# Design review: a minibinder against a Bacillaceae DUF4375 domain-containing protein

The surface covered here, on a DUF4375 domain-containing protein from Bacillaceae, is a mostly helical face rich in aromatic and other nonpolar side chains. Two loops border it, one strongly charged and the other mixed in character. The binder is a minibinder of 86 residues. All structures and all effects on binding are computed, not measured: a structure prediction model judges each interface, and no experiment stands behind the result.

Target sequence: MKRHFFDSLEDEALGGACFEPYIPLIRGRDTKVKEELYQKLTTGQKALFMFYAYFNHAKNSIEEFYWWGAYYYAQPRAWKAIKNGLEYFGANEMMCLFVKLEQLFEAGNFSRSIEDFNVSYNDIEKDPELMESIALLNIDFTEISPKTLKDIGEKIRSNPSEYIQIVD

Starting binder sequence: MSERLRKVFEEFKRRNPNFSEKQVEIAERFLEELERKYSDVEEFDEESIIYTLEFIARLKEKGKLSDEDLLRIGFALMDDPPFYLN

Predicted complex (target, then binder):
């Protein structure tokens, strides 16, 4: 990333900009290649990657907030990695939200296996209790997200070379 | 569609003989869109592509997702972290 571009970004935008360069490295690759790359990441890079893997979808709509939440919940390693990353960033409000979302999925007997995964965007239209619960969490998600993004950006600025190569 | 992607599509159909015409259609459309979107699609892993085809075809049957939403999910799975095998 060029120095002037890095310096021009607000804290809230920095996490996404540092995440995006990893996508071409994994796109369409074999699972073993993706795993090898992930294992080489630092703790901060893993935290960044897993949060934005969820956030970049979940931010778009209540349906994607719900669906991608259930999708990663069905993958216990991915779900744990997201929570570990939020702890690493000190994103306590977002962590609290993820715990509430986890409890909602547990109470609803949502799948913890990707093989059994059958969640749909329109599930919330057909289940008023689910809709009410998800809508409340989605309001919280929308309100908490700017601070979470800022916390991530501040963490990156404290040690930029951990996350991205800057070229002068 | 390239010869390699045609072979991937035929293998997908061979593995899933009971998929409906609509499930096969969304998988074919995804392959066409994938090839159009990414110039390096020939470097993509064939098993990863087949997994994605099967995933969106199952969602087509079980969910009321639009074809646009299914394609978006399929593209997202190309970029997905390595956890879905667990």
């Amino acid at each position: 990333m060029k120095r002037h571009f890095f310096d021009s970004l607000e804290d809230e935008a920095l996490g996404g900009a540092c995440f995006e360069p990893y996508i071409p490295l994994i796109r369409g690759r074999d699972t073993k290649v993706k795993e090898e790359l992930y294992q080489k990441l630092t703790t901060g890079q893993k935290a960044l990657f897993m949060f934005y893997a969820y956030f970049n979808h979940a931010k778009n709509s209540i349906e994607e907030f719900y669906w991608w939440g259930a999708y990663y919940y069905a993958q216990p390693r991915a779900w744990k990695a997201i929570k570990n990353g939020l702890e690493y960033f000190g994103a306590n409000e977002m962590m609290c939200l993820f715990v509430k979302l986890e409890q909602l999925f547990e109470a609803g007997n949502f799948s913890r296996s990707i093989e059994d995964f059958n969640v749909s965007y329109n599930d919330i239209e057909k289940d008023p209790e689910l809709m009410e619960s998800i809508a409340l969490l989605n309001i919280d998600f929308t309100e908490i997200s700017p601070k979470t993004l800022k916390d991530i950006g501040e963490k990156i600025r404290s040690n930029p070379s951990e996350y991205i190569q800057i070229v002068d | 569609m390239s010869e390699r992607l045609r072979k991937v599509f035929e293998e997908f159909k061979r593995r899933n003989p009971n998929f409906s015409e609509k499930q096969v259609e969304i998988a074919e459309r995804f392959l066409e869109e994938l090839e159009r979107k990414y110039s390096d699609v020939e470097e993509f892993d064939e098993e990863s592509i087949i997994y994605t085809l099967e995933f969106i075809a199952r969602l087509k049957e079980k969910g009321k997702l639009s074809d646009e939403d299914l394609l978006r999910i399929g593209f997202a799975l190309m970029d997905d972290p390595p956890f879905y095998l667990n």

On the target, Ile23, Ile26, Tyr38, Phe49, Trp67, Trp68, Tyr71 and Tyr72 supply most of the nonpolar and aromatic surface. One bordering loop holds Arg27, Gly28, Arg29 and Asp30; the other runs from Phe117 to Asn122. The starting binder meets the first loop with its residues 38 to 48 and the second with residues 64 to 69. Its Phe55, Ile73, Ala76 and Leu77 face the aromatic helices, and helix 5, from residue 81, lies near target Tyr38 and Phe49. The starting design is the first reference, and each variant is compared with the reference of the moment.

Variant 1 carries Gly63Ala, in the loop after helix 3, and Pro81Ile, at the start of helix 5. Its predicted affinity is higher, and it becomes the reference. Ala63 now lies against target Asn118, where glycine made only slight contact with Ser120. Pro81 touched target Phe49, Met50, Ala53 and Tyr72; Ile81 keeps Phe49 and adds Lys34 and Tyr38. A nonpolar side chain plausibly suits this area, but the two replacements are not separated.

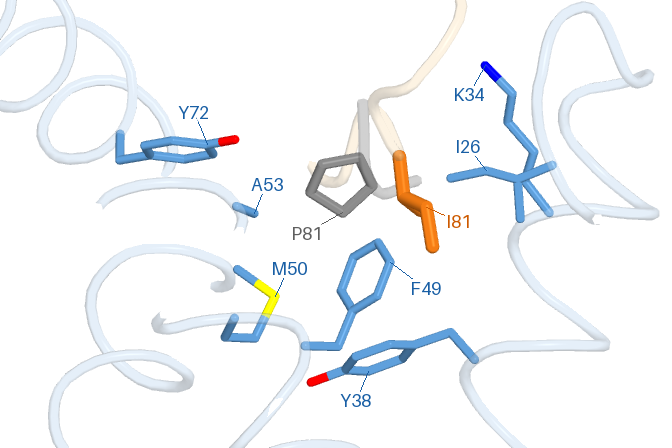
Pro81Ile in close-up, with the old side chain gray, the new one orange and target residues, including Lys34, Tyr38 and Phe49, blue. Throughout, dashed lines are the polar contacts of just the one model drawn; a bond that most other predictions lack is treated as absent in the text.

Variant 2 combines Asp80Leu, in the loop before helix 5, with Tyr84Pro in helix 5. Predicted affinity is about the same, so the reference stays. Asp80 hydrogen-bonds to target Tyr71 and Tyr72, and its backbone bonds to Lys34. Leu80 loses these bonds but rests against Phe19, Ile23 and Ala53. Pro84 gives up Tyr84's contacts with target Gln75 and Ile114. The new nonpolar contacts at position 80 may offset the lost polar ones.

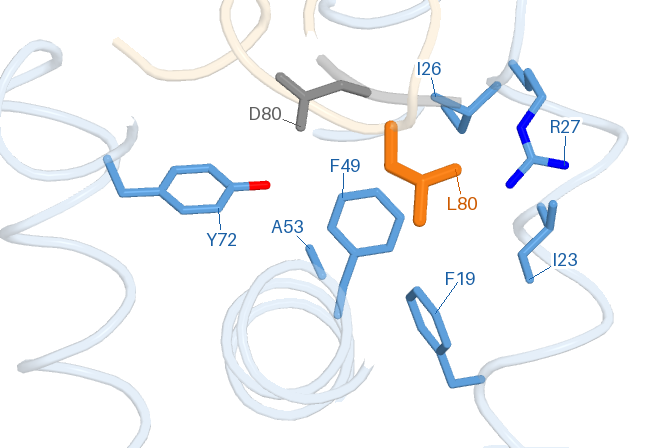
Asp80Leu in close-up, with target Phe19, Ile23, Ala53 and Tyr72 among the residues drawn.

Variant 3 brings together Lys62Arg at the end of helix 3, Ala63Val in the next loop and Asp69Ser in helix 4. No clear change in predicted affinity follows, and the reference is kept. Arg62 still hydrogen-bonds to the target backbone, at Glu115 and now Phe117. Val63 widens the contact from Asn118 to Val119 and Ser120, while Ser69 remains against Tyr121. The main contacts survive, which may be why little changes.

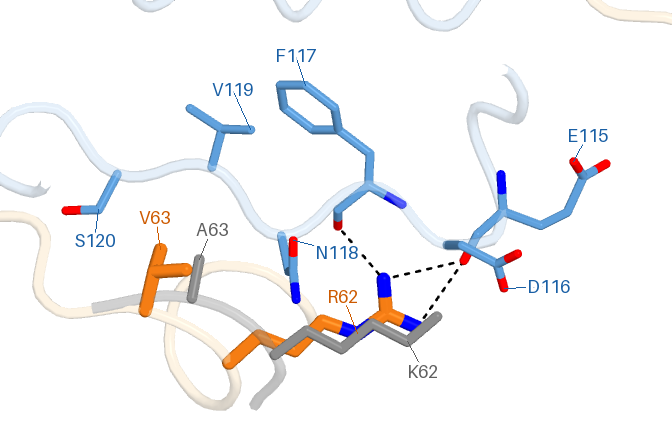
Lys62Arg and Ala63Val in close-up, beside target Glu115, Phe117, Asn118, Val119 and Ser120.

Variant 4 contains Ala63Arg in the loop, Met78Phe near the end of helix 4 and Leu85Tyr in helix 5. It is expected to bind about as well as the reference, which is retained. Arg63 forms a salt bridge with target Asp116, as opposite charges can. Phe78 adds contact with Arg27 and Gly28 while preserving the backbone hydrogen bonds to Gly28 and Lys34, and the backbone of Tyr85 gains one to Arg77. Elsewhere, Phe55 loses Tyr71 and Leu59 loses Phe117, so the gains come with losses.

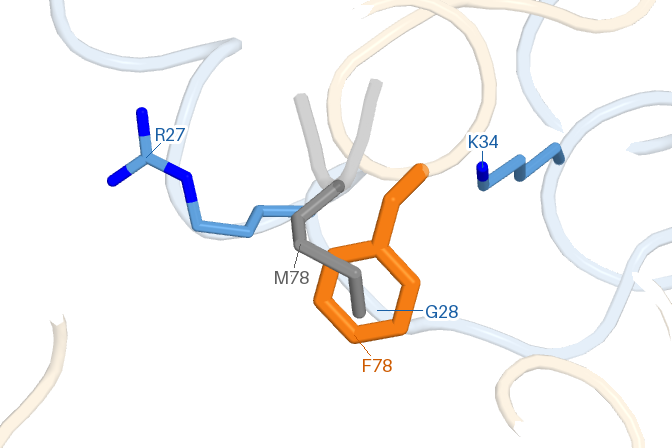
Met78Phe in close-up, with target Arg27, Gly28 and Lys34.

Variant 5 has Asp79Leu at the end of helix 4, Ile81Trp in helix 5 and Asn86Glu at the C-terminus. The prediction shows no real difference in affinity, and the reference stands. Asp79 pairs with target Arg27 in a salt bridge; Leu79 touches Arg27 without that charge pairing. Trp81 reaches Ile26, Leu37, Tyr38 and Phe49, and Glu86 loses the backbone hydrogen bond to Arg77. Broader nonpolar contact from Trp81 may compensate for the lost salt bridge.

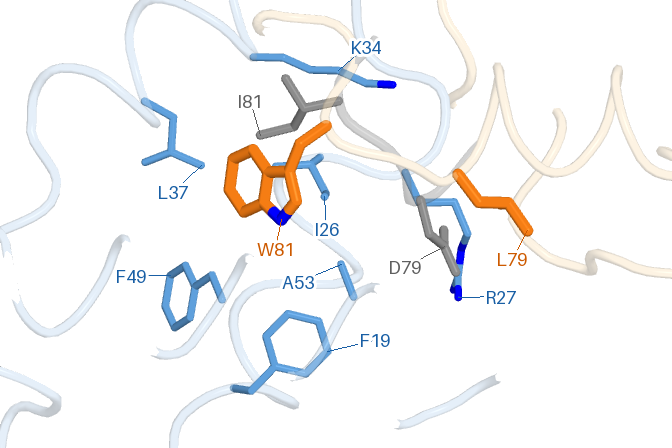
Ile81Trp and Asp79Leu in close-up, with target Ile26, Arg27, Leu37 and Phe49 among the residues drawn.

Variant 6 pairs Glu43Asp, in the loop facing target Arg29, with Lys64Arg, in the loop facing Ser120. Predicted affinity hardly moves, so the reference is unchanged. Glu43 makes only slight contact with Arg29, and Asp43 makes none that persists. Arg64 keeps the backbone hydrogen bond to Ser120 and gains a salt bridge with Asp123, yet it also sits near the like-charged Lys126. That attraction and repulsion may largely cancel.

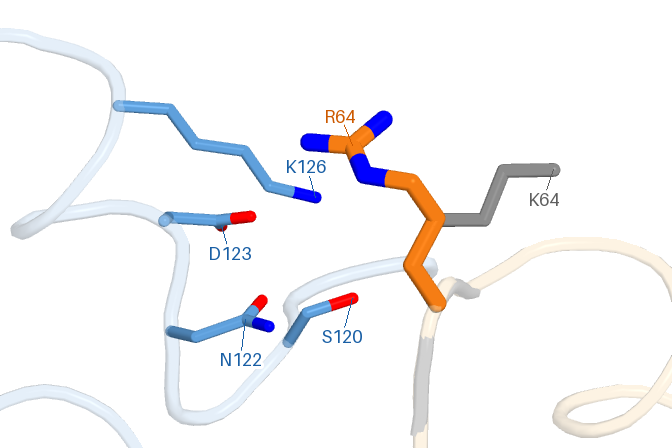
Lys64Arg in close-up, with target Ser120, Asn122, Asp123 and Lys126.

Variant 7 joins Lys64Asn, in the same loop, to Asp80Tyr, before helix 5. It is expected to be a weaker binder, and the reference is retained. Asn64 keeps the backbone hydrogen bond to target Ser120. Tyr80 exchanges the hydrogen bonds to Tyr71 and Tyr72 for one to His57, with added contact to Ile23 and Ala53. Ala63 also loses Asn118, and Ile73 loses Tyr121. The bulky ring at position 80 may fit less well than the smaller leucine did, though the pair is not separated.

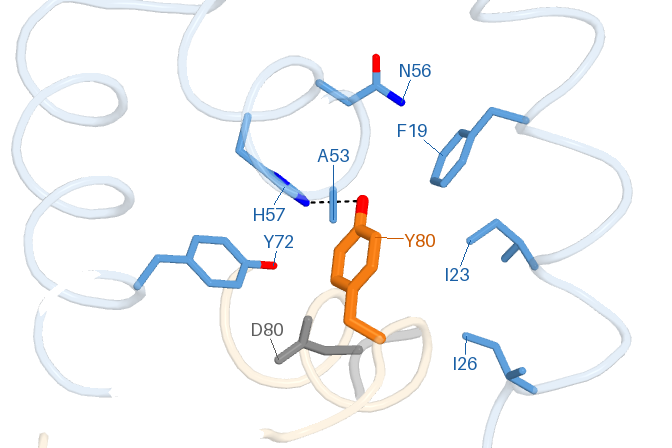
Asp80Tyr in close-up, with target Ile23, Ala53, His57 and Tyr72 among the residues drawn.

Variant 8 includes Ala76Arg and Leu77Ile, both in helix 4, and Tyr84Met in helix 5. Predicted affinity decreases, leaving the reference in place. Arg76 still lies against target Trp68, adds His57 and forms a salt bridge with Glu64. Ile77 keeps Tyr71 and gains Trp68 but loses its backbone hydrogen bond to Lys34, and Met84 moves from Gln75 and Ile114 to Thr31. With contacts both gained and lost, the cause remains unclear.

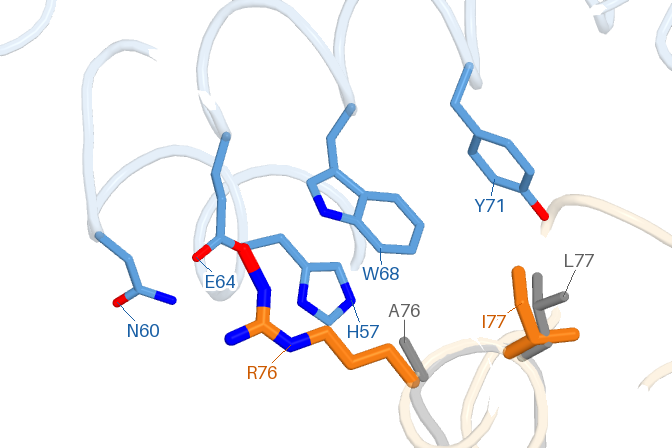
Ala76Arg and Leu77Ile in close-up, with target His57, Glu64, Trp68 and Tyr71 among the residues drawn.

Variant 9 unites Asp45Glu, in the loop before helix 3, Phe55Asp, within helix 3, and Leu65Arg, in the loop before helix 4. Its predicted affinity is lower, and the reference stays. Glu45 remains close to target Asp30, a like charge. Asp55 loses Phe55's contacts with Tyr71 and Ile114, whereas Arg65 gains hydrogen bonds to the backbone of Glu115 and Phe117. Putting a charge where an aromatic ring met nonpolar surface is a plausible cost, but the variant does not isolate it.

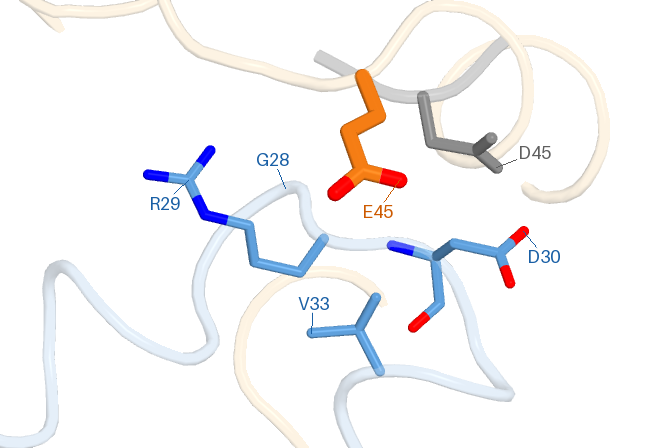
Asp45Glu in close-up, with target Gly28, Arg29, Asp30 and Val33.

Variant 10 holds Lys62His at the end of helix 3, with Pro82Phe and Tyr84Phe in helix 5. The model expects a weaker binder, so the reference is kept. His62 loses the hydrogen bond to the backbone of target Glu115. Phe82 gains Tyr38, Met50 and Ala53, and Phe84 shifts to Lys34, Glu35 and Tyr38. Meanwhile Ile73 loses Tyr121 and Met78 loses its backbone bond to Lys34. The extra aromatic contact evidently does not make up the difference, and the contacts do not show which loss matters.

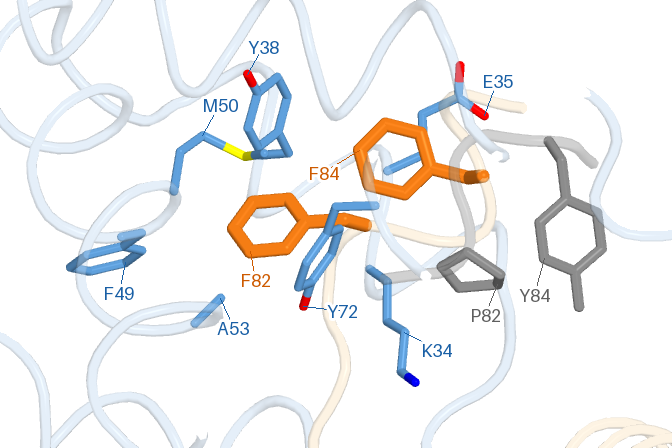
Pro82Phe and Tyr84Phe in close-up, the old binder laid onto the new pose, with target Lys34, Tyr38, Met50 and Ala53 among the residues drawn.

Variant 11 couples Ser48Asp, near the start of helix 3, with Asp69Pro, at the start of helix 4. Predicted affinity remains level, and so does the reference. Ser48 hydrogen-bonds to the backbone of target Arg29; Asp48 instead forms a salt bridge with Lys34 and lies against Gly28 and Arg29. Pro69 gives up Tyr121 for slight contact with Ser120. The new charge pairing may balance what is lost.

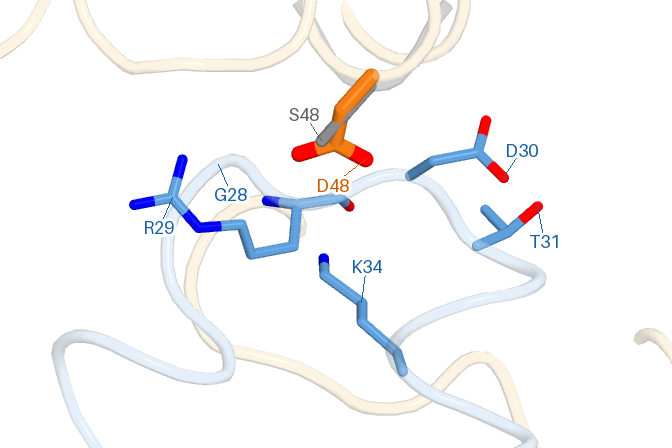
Ser48Asp in close-up, with target Gly28, Arg29 and Lys34 among the residues drawn.

Variant 12 assembles Leu77Tyr in helix 4 with Ile81Tyr and Pro82Asp in helix 5. Predicted affinity drops, and the reference holds. The whole pose shifts. Tyr77 keeps only slight contact with target Lys34 and Tyr71; Tyr81 exchanges Lys34, Tyr38 and Phe49 for Ile26; Asp82 loses the little contact proline had. Reduced nonpolar contact in helix 5 may contribute, but the shift prevents assigning the loss to one residue.

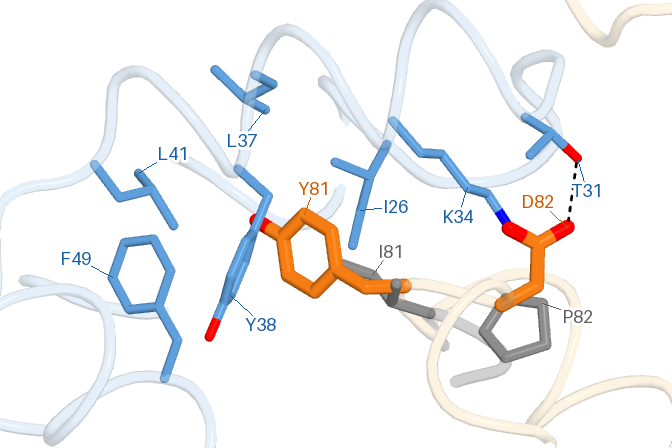
Ile81Tyr and Pro82Asp in close-up, with target Ile26, Lys34, Tyr38 and Phe49 among the residues drawn.

Variant 13 links Met78Tyr, in helix 4, to Phe83Ile, in helix 5. It is predicted to bind less strongly, and the reference is unchanged. Tyr78 lies against target Gly28 and keeps the backbone bond to Lys34, but loses the one to Gly28. Phe83 touches Tyr38, Met50 and Ala78 and has a backbone bond to Gln75; Ile83 has only slight contact with Glu35. Losing the larger nonpolar side chain at 83 is a likely contributor, though not an isolated one.

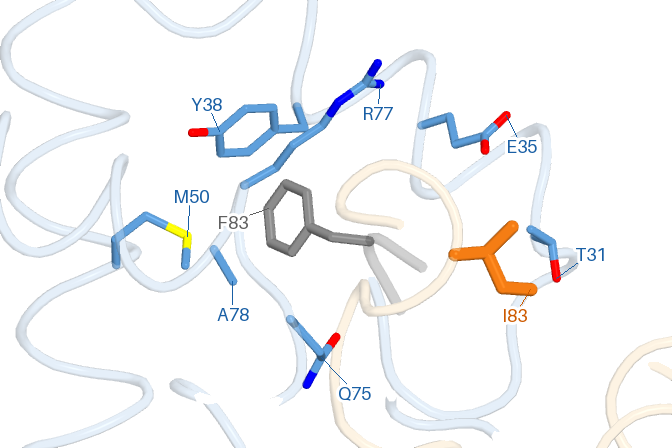
Phe83Ile in close-up, with target Glu35, Tyr38, Met50 and Gln75 among the residues drawn.

Variant 14 merges Asp45Ser, in the loop before helix 3, Leu53Met, within helix 3, and Lys64Asn, in the loop after it. Predicted affinity increases, and this variant becomes the new reference. Ser45 keeps the backbone hydrogen bond to target Gly28 and the contacts with Arg29 and Asp30, without a negative charge near Asp30. Neither residue at 53 has lasting target contact, and Asn64 keeps the backbone bond to Ser120. Relief of charge repulsion at 45 is a reasonable inference, but the three replacements come together.

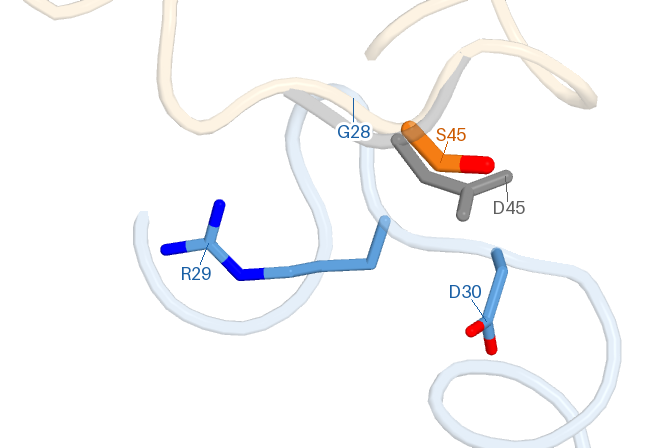
Asp45Ser in close-up, with target Gly28, Arg29 and Asp30.

Variant 15 features Lys22Glu, in helix 2 away from the target, and Met78Glu, in helix 4. Its predicted affinity matches the reference closely, and the reference stays. Position 22 makes no lasting contact before or after. Glu78 keeps both backbone hydrogen bonds, to target Gly28 and Lys34, which may explain why the side chain matters little here.

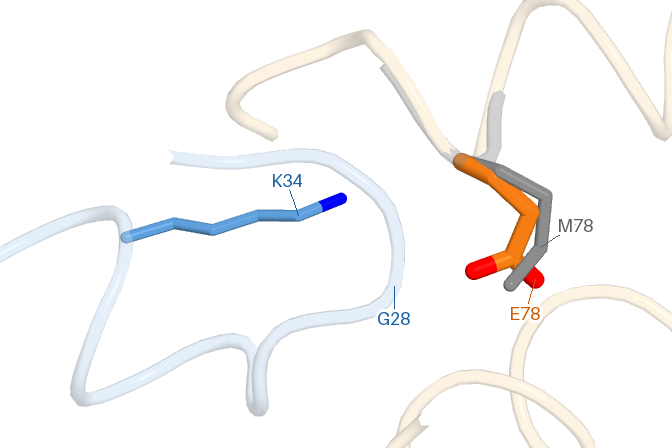
Met78Glu in close-up, with target Gly28 and Lys34.

Variant 16 sets Thr52Val, in helix 3 without target contact, beside Asp80Glu, in the loop before helix 5. The computed affinity is essentially the same, so the reference is retained. Glu80 keeps the backbone bond to target Lys34 and the hydrogen bond to Tyr72, but replaces the one to Tyr71 with one to His57 and lies against Trp68. Keeping the acidic group preserves much of the polar contact.

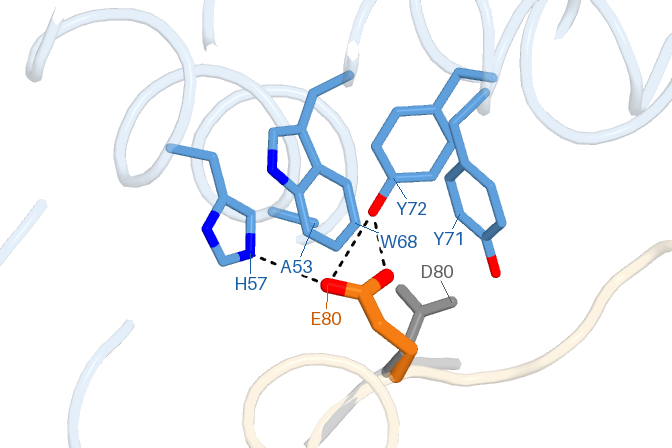
Asp80Glu in close-up, with target His57, Trp68, Tyr71 and Tyr72 among the residues drawn.

Variant 17 places Met78Glu and Asp80Glu together. Again there is no clear shift in predicted affinity, and the reference stands. Glu78 retains its backbone bonds to target Gly28 and Lys34, and Glu80 makes the same hydrogen bonds to His57 and Tyr72 as in variant 16. Binder Tyr38 also gains a hydrogen bond to Arg27. The two replacements appear compatible, without a predicted benefit.

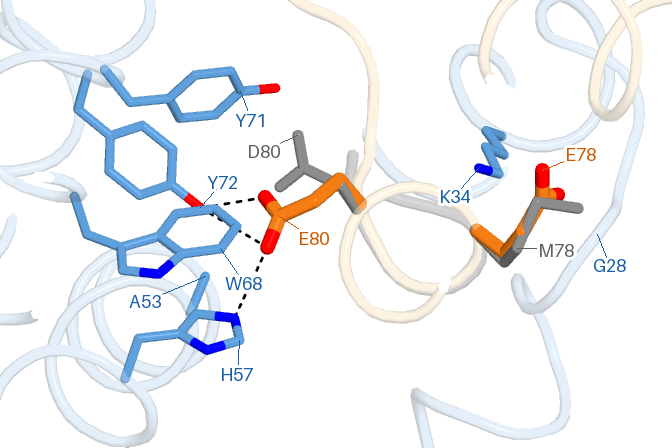
Asp80Glu and Met78Glu in close-up, with target Gly28, Lys34, His57 and Tyr72 among the residues drawn.

Variant 18 groups Asn64Phe, in the loop after helix 3, with Asp69Pro and Ile73Phe, in helix 4. It is expected to be a far weaker binder, and the reference remains. Phe64 loses the backbone hydrogen bond to target Ser120 and has no lasting contact. Pro69 still touches Tyr121, while Phe73 keeps Trp67 and exchanges Tyr121 for Trp68. Ile81 also loses Ile26. The lost bond at 64 and the bulkier ring at 73 are both possible causes, which this variant cannot separate.

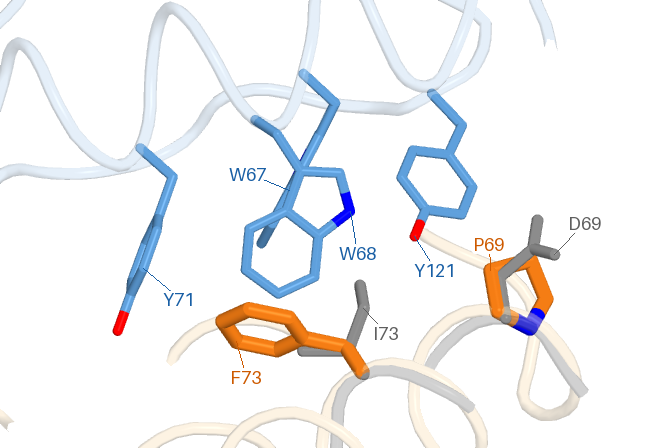
Ile73Phe and Asp69Pro in close-up, with target Trp67, Trp68, Tyr71 and Tyr121.

The best design overall is therefore variant 14, which carries Asp45Ser, Leu53Met, Gly63Ala, Lys64Asn and Pro81Ile relative to the start and is predicted to bind more strongly than it.

Final binder sequence: MSERLRKVFEEFKRRNPNFSEKQVEIAERFLEELERKYSDVEEFSEESIIYTMEFIARLKEKANLSDEDLLRIGFALMDDIPFYLN

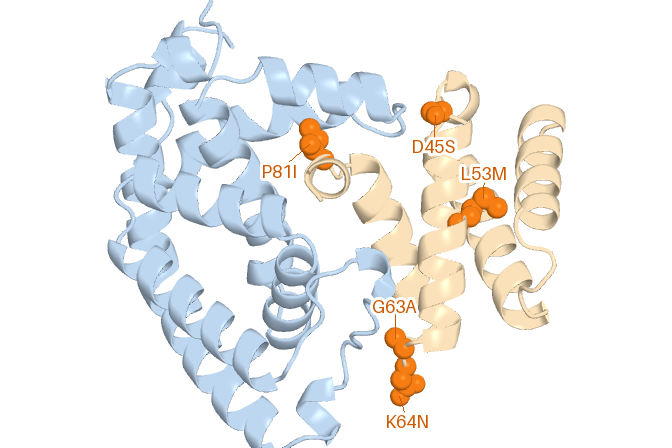
The whole final complex, target pale blue and binder pale orange, with the side chains that differ from the start as orange spheres.

For this target, the predictions favor a binder with a nonpolar core and polar edges. Phe55, Ile73, Leu77, Ile81 and Phe83 carry much of the nonpolar contact. At 81, isoleucine appears in an improved variant and tryptophan in a neutral one, while tyrosine appears only in a weaker one. Charge at 55 and a smaller side chain at 83 are best avoided, although both were seen only in combinations.

Near target Asp30, a small uncharged residue such as Ser45 is a sensible choice. Around Ser120, position 64 should keep its backbone hydrogen bond: lysine, arginine and asparagine all do, whereas phenylalanine does not. Position 78 likewise relies on backbone bonds to Gly28 and Lys34; phenylalanine and glutamate keep both without a clear predicted change, while tyrosine loses one in a weaker variant. Position 80 accepts aspartate, glutamate or leucine in the predictions, but tyrosine appears only in a weaker variant.

Positions 63 and 69 look more permissive. More contact alone is a poor guide, since several variants gain contacts yet are predicted to bind no better, or worse. Testing the combined replacements singly would be the clearest way to resolve what remains uncertain.